An arginine on a helix of the target, a BLUF domain-containing protein from Aquimarina, touches more of the starting minibinder than any other residue at this site.

Target sequence: MTTYEICYLSKASPCLTNDELKIVLEETTHFNNNNGITGVLLFSSGTFFQVLEGDETQITHLFYNKIMKDSRHSDIYTILQKSTKIPFFQGYSSKFVAIQNKIEINQIKEYIIKHNIQDDPKRFRRLLIPYLTTALTSSQAF

Starting design: MDKEEEEKLKKFKKKQYDLYDNLLSRARDVKSDVDEPEIYILISAIKNLIDAGQPITLETMKEILHEAFDFTDDQFEKLIKQ

Computed backbone of the complex, before any changes:
Amino acid sequence: MTTYEICYLSKASPCLTNDELKIVLEETTHFNNNNGITGVLLFSSGTFFQVLEGDETQITHLFYNKIMKDSRHSDIYTILQKSTKIPFFQGYSSKFVAIQNKIEINQIKEYIIKHNIQDDPKRFRRLLIPYLTTALTSSQAF
Amino acid sequence: MDKEEEEKLKKFKKKQYDLYDNLLSRARDVKSDVDEPEIYILISAIKNLIDAGQPITLETMKEILHEAFDFTDDQFEKLIKQ
């Protein structure tokens, strides 16, 4: 069975408050888990990074009709959009995760470094490790 | 912050931007399988951290290049030389 993946960066709205950020993380986690969508959402230094894995029709609809139109972020850059037989994050978690603390960031970083799958694991590593490592070195509390 | 301190902070940030732009622009010369878009994404992450007042050290950059891009110690030394 093939799985569809979309990976993107975006800039959070400069007006986004900490309370609104919490709502974004909770809404995204609840919706994706209720719809069989796995992946991650990371927020650090004004930047969102998200990976979505799941059914192609469902994920494409979510991305273009909801995520791309959401005013809580802008400057959306699509890094990756493809079908795969070996989804990268399904081996990490059976659910969608919003990353909110350094323990989780380190666990995902270690997974990405050690995980060798057939479908281009170097690209995910090269895209994610910079953001994960800079989030770990930040003195800002999550 | 007064105007003089604000200008000094701006100059410090620009020096940090220029340092990492210059250094990482040569990454493909040292390791040819690194893609240019991947380096620009790394530079963007570093600039965001600098803007947040959390500048990265050369040791942290070495860690990133090793873990994400498979740089060896010799390759890192070649990168920072100059």

That residue, Arg126, forms salt bridges with the binder's Asp33 and Glu38 and lies against its Phe69. Nearby, the binder's second and third helices cover the target's Leu127, Ile129, Pro130 and Tyr131. All structures and outcomes here are computed rather than measured, with each mutation's effect inferred from a predicted complex. Each candidate is made from the reference, the best design so far, and compared with it.

The first candidate carries V34A, Q54N and E63A, and predicted binding is much weaker. In the starting binder, Val34 grazes the target's Arg126, Gln54 hydrogen-bonds to its Ser139, and Glu63 pairs with its Lys109. Shorter side chains could forfeit both polar links, but the model finds no reliable pose to confirm this.

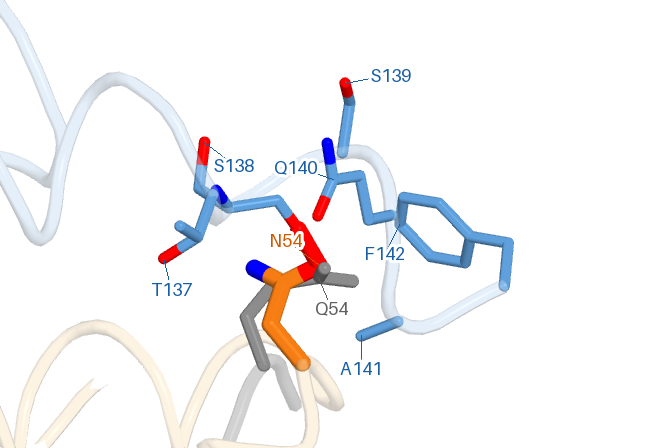
Q54N beside the target's Thr137 to Phe142, with the old side chain gray, the new one orange and target residues blue. These views use one predicted model apiece and draw its polar contacts as dashes; the discussion ignores those that don't recur across predictions.

V34W, N48T and I64Q together are strongly disfavored by the calculation. The binder's Asn48 normally hydrogen-bonds to the target's Thr47, while Ile64 rests on the target's Pro130 and Thr133. A polar glutamine may suit that surface poorly, though the placement is uncertain and any of the three could be responsible.

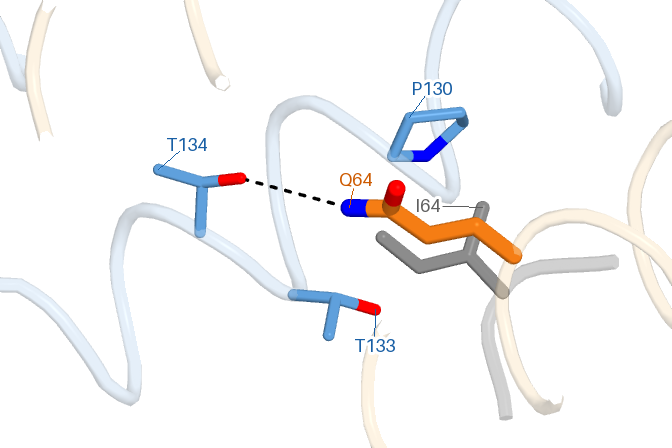
I64Q with the target's Pro130, Thr133 and Thr134.

A68L, in the third helix, is predicted to weaken binding greatly. The binder's Ala68 fits against the target's Ile129, and with leucine no dependable complex emerges. Both side chains are nonpolar, so the likely problem is a lack of room.

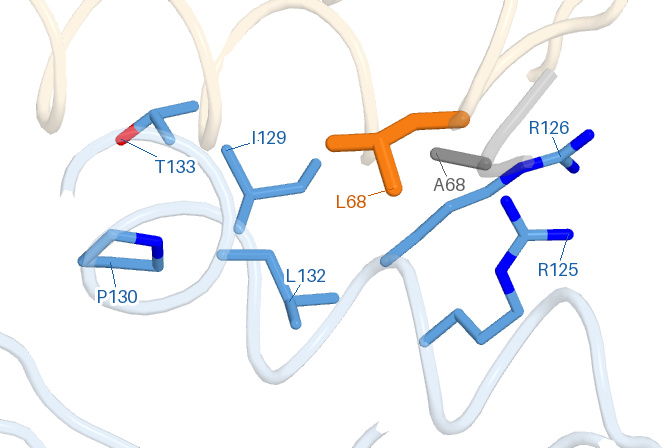
A68L among the target's Arg125, Arg126, Ile129 and Pro130.

With V34R, E63K and D70E, the design is far less likely to bind, by the model. Positive charges replace a valine beside the target's Arg126 and a glutamate paired with its Lys109, while the acid that meets its Arg125 grows longer. Repulsion is a reasonable guess, although there is no trustworthy pose to inspect.

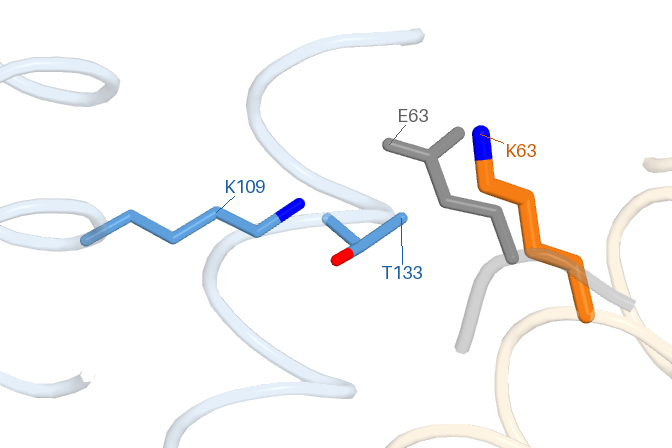
E63K near the target's Lys109 and Thr133.

P37Q, near the start of the second helix, is favored by the calculation and becomes the reference. Neither proline nor glutamine makes steady contact with the target here, but the binder shifts. Its Leu49 gains packing on the target's Pro130 and Tyr131, and its Gln54 on Thr134. Its Asp33 loses the salt bridge to Arg126, and its Lys31 moves away from that like charge. Removing proline's backbone constraint may let the helix settle differently.

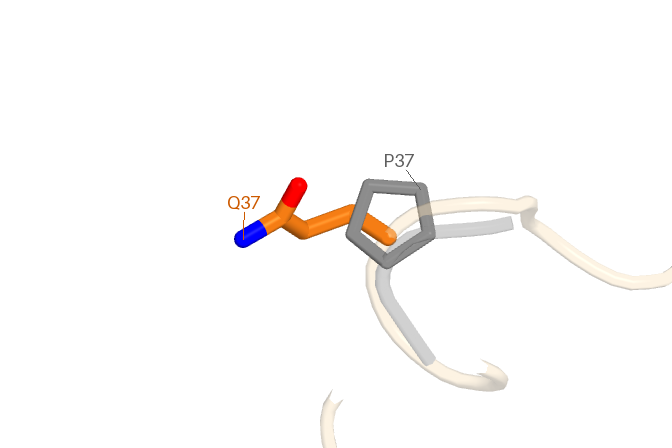
P37Q, with the old binder laid onto the new pose and no target residue close enough to draw.

Next come E38D, I41A and A68S, and predicted binding is weaker. The binder's Asp38 still pairs with the target's Arg126 and adds Arg123, while position 41 only brushes the target's Leu127 before and after. Ser68 keeps alanine's backbone hydrogen bond to Arg126 but loses its packing on Arg126 and Ile129. That is the clearest loss, though its effect is not isolated.

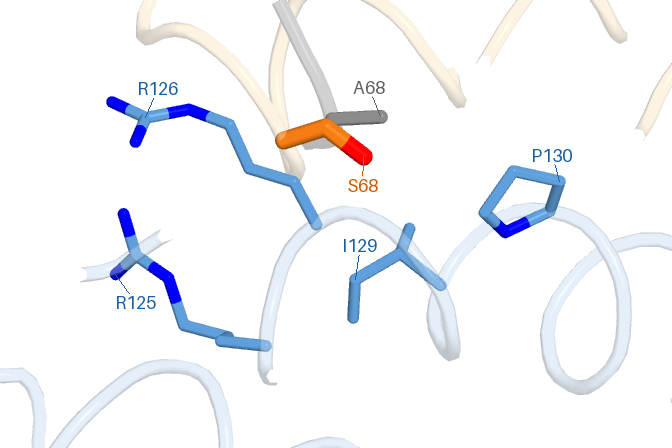
A68S with the target's Arg125, Arg126, Ile129 and Pro130.

E38W is predicted to be severely damaging. The binder's Glu38 both lies along the target's Arg126 and offsets its charge. Tryptophan cannot form that salt bridge and is much bulkier, and either difference could explain why the model cannot place this candidate with confidence.

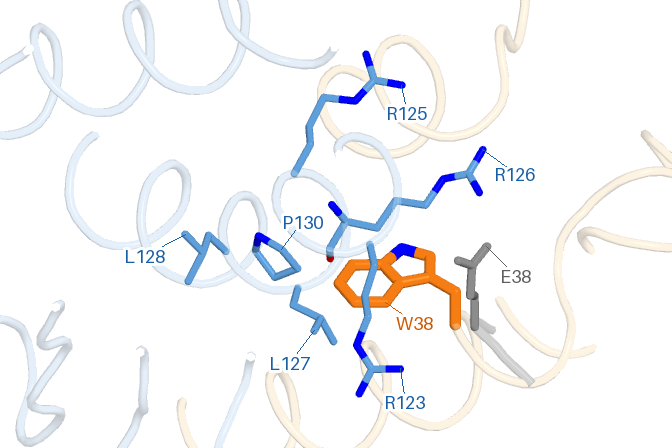
E38W laid onto the earlier design's pose, near the target's Arg123, Arg126 and Leu127.

Combining E63F, A68F and F69Q makes predicted binding far weaker. These third-helix mutations remove the acid facing the target's Lys109, put a large ring where alanine meets its Ile129, and take the ring off its Arg126. No convincing pose results. Crowding at the binder's position 68 would agree with A68L, but the other mutations may contribute.

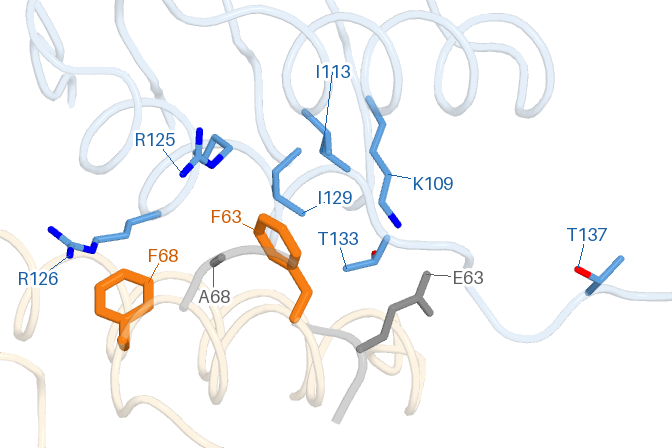
E63F and A68F with the target's Lys109, Ile113, Arg126, Ile129 and Thr133.

The calculation heavily disfavors the candidate with N48M, L49S and A68M. In the reference, the binder's Asn48 makes only glancing contact with the target's Tyr131, while Leu49 covers Pro130, Tyr131 and Thr134. Serine offers less surface there, and methionine again enlarges position 68. With the pose unresolved, these effects cannot be separated.

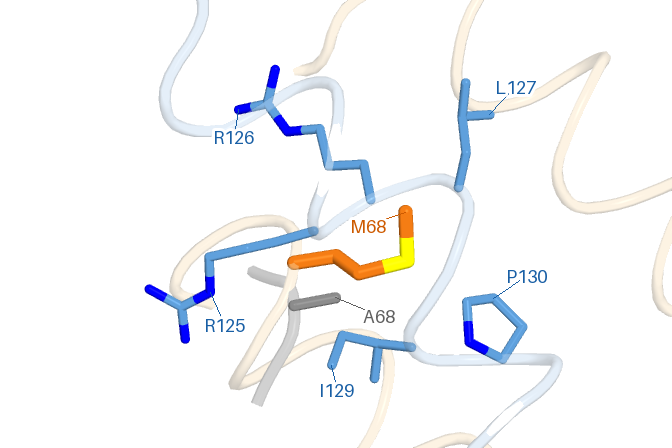
A68M beside the target's Arg126, Ile129 and Pro130.

T60K, in the third helix, is predicted to weaken binding. The binder's Thr60 packs against the target's Thr137 and hydrogen-bonds to it, whereas lysine only skims Thr133 and Thr137. The binder shifts, losing the packing that came with P37Q, while its Asp33 and Asp35 pair with the target's Arg126 and Arg123. Those salt bridges apparently do not make up for the lost fit.

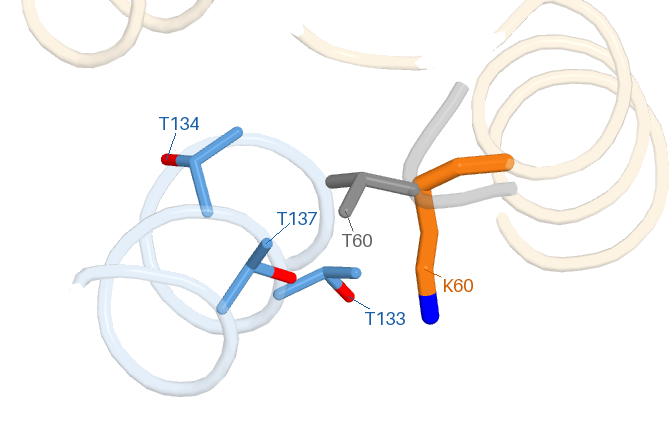
T60K with the target's Thr133, Thr134 and Thr137.

I41V, S44H and L49N, all in the second helix, are predicted to strengthen binding greatly, and this candidate becomes the reference. The binder's Val41 packs on the target's Ile79 and Leu127, where isoleucine had only a faint contact with Leu127. Its His44 reaches the target's strand residue Leu9, while serine had no steady partner. Its Asn49 gives up leucine's packing on the target's Pro130 and Tyr131 but stays against Thr134, hydrogen-bonding to that residue's backbone and to Thr137. An amide plausibly suits this threonine-rich stretch.

The pose also shifts, restoring the salt bridge from the binder's Asp33 to the target's Arg126 and shedding some packing by the binder's Gln54, Glu63 and Glu67. No single mutation can be given the credit.

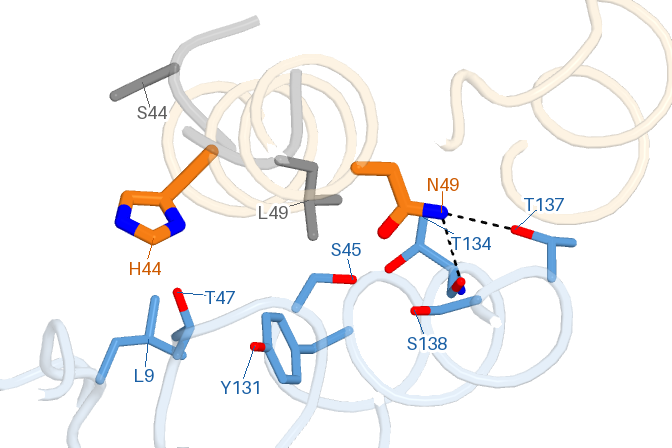
L49N and S44H with the target's Leu9, Tyr131, Thr134 and Thr137.

I46V is predicted to be tolerated, with essentially no change, so the reference stays. Both side chains at this second-helix position only graze the target's Thr134, so the lost carbon probably matters little to the interface.

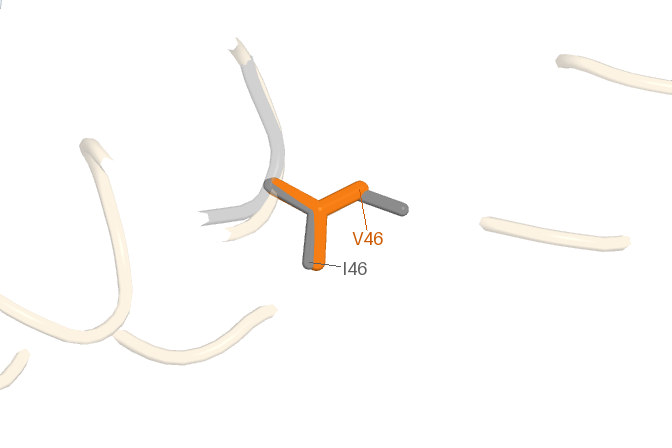
I46V, with no target residue close enough to draw.

E36K leaves the design much less likely to bind, by the model. The binder's Glu36, early in the second helix, has no steady target contact, and the lysine version has no reliable pose, so contacts do not explain the result. Reversing a charge in the acidic stretch near the target's arginines may disturb longer-range attraction.

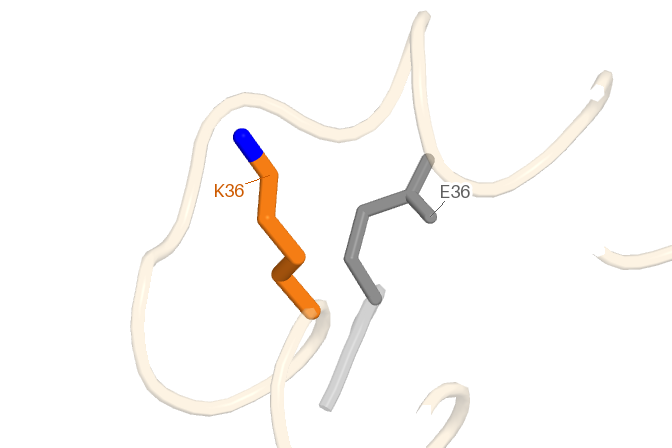
E36K, with no target residue near enough to appear.

For E38Q, N48I and F69A, predicted binding is much weaker. The binder's Gln38 loses glutamate's salt bridges to the target's Arg123 and Arg126, and Ala69 loses phenylalanine's contact with Arg126. The binder's Asp33 lets go of that arginine too. Ile48 merely packs on the target's Thr47, whereas asparagine hydrogen-bonded to it and to the backbone of the target's Ser44. Two separate patches suffer, so the cost may be shared.

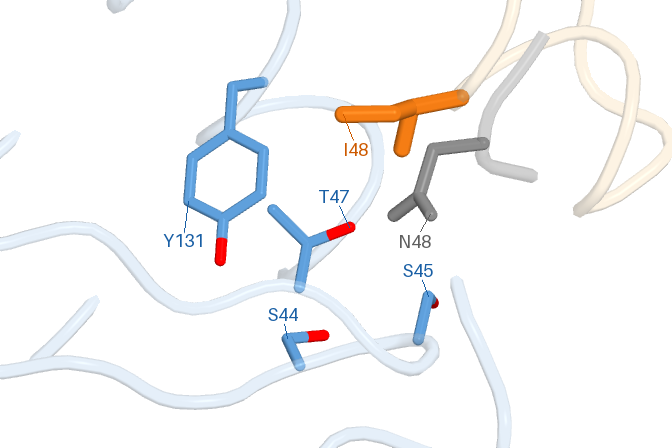
N48I with the target's Ser44, Ser45, Thr47 and Tyr131.

E67L, in the third helix, leaves predicted binding about the same, and the reference is kept. Leucine retains glutamate's packing on the target's Ile113 but loses the salt bridge to its Lys109, while the binder's Ala68 gains contact with Arg126. This salt bridge seems dispensable, perhaps because the binder's Glu63 also pairs with Lys109.

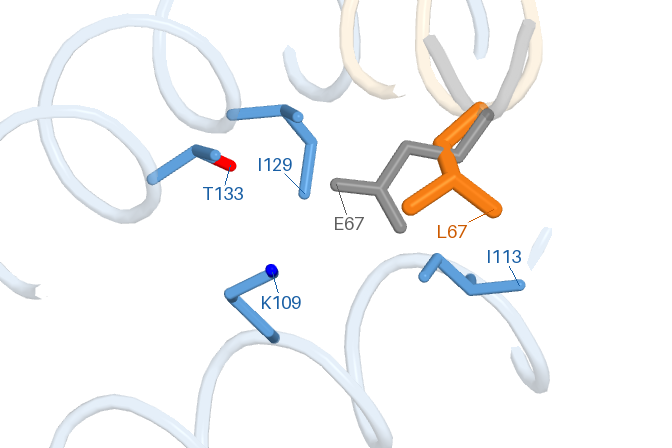
E67L with the target's Lys109, Ile113, Ile129 and Thr133.

D33F, V34E and N49K are predicted to be highly damaging in combination. The binder's Phe33 loses aspartate's hold on the target's Arg126, although Glu34 forms a new salt bridge to it. Lys49 trades asparagine's hydrogen bonds with the target's Thr134 and Thr137 for bonds to the backbone of Pro130, Tyr131 and Thr133. Elsewhere, the binder's Asp51 pairs with the target's Lys11, but its Glu38 loses Arg123. The new contacts apparently fail to replace the old arrangement.

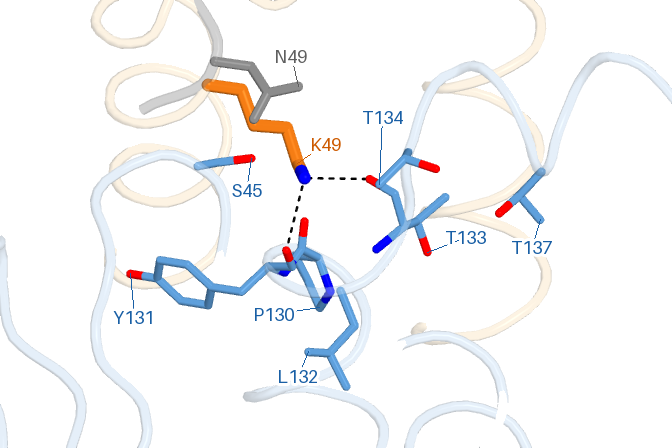
N49K with the target's Pro130, Tyr131, Thr133, Thr134 and Thr137.

The best design overall carries P37Q, I41V, S44H and L49N. Its modelled interface is confident, and its predicted binding is much stronger than that of the starting design.

Final design: MDKEEEEKLKKFKKKQYDLYDNLLSRARDVKSDVDEQEIYVLIHAIKNNIDAGQPITLETMKEILHEAFDFTDDQFEKLIKQ

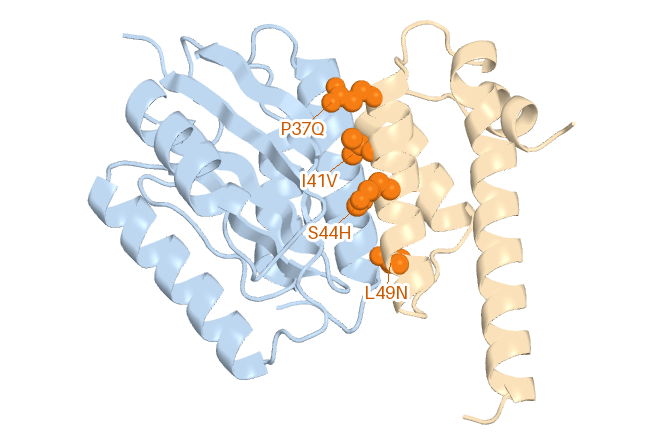
The whole final complex, with the target pale blue, the binder pale orange and the side chains that differ from the start as orange spheres.

The predictions favor a binder that meets the target's Arg123, Arg125 and Arg126 with acids, as Asp33, Asp35, Glu38 and Asp70 do, and lays Phe69 against Arg126. They favor nonpolar side chains at binder positions 41, 42, 45 and 64, covering the target's Ile79, Leu127, Pro130 and Tyr131, with a small alanine at 68 against Ile129.

Polar side chains complete the modelled interface. In the final pose, the binder's Gln37 hydrogen-bonds to the target's Tyr77, Arg123 and Ile79 backbone, Asn48 to Thr47, Asn49 to Thr134 and Thr137, and Gln54 to Ser139. Val41, His44 and Asn49 are supported only as a set.

Single mutations in the binder argue against leucine at 68, tryptophan at 38, lysine at 36 or 60, and a return to proline at 37. Valine at 46 and leucine at 67 are predicted to be tolerated, so those positions appear to offer the most freedom among the ones changed alone.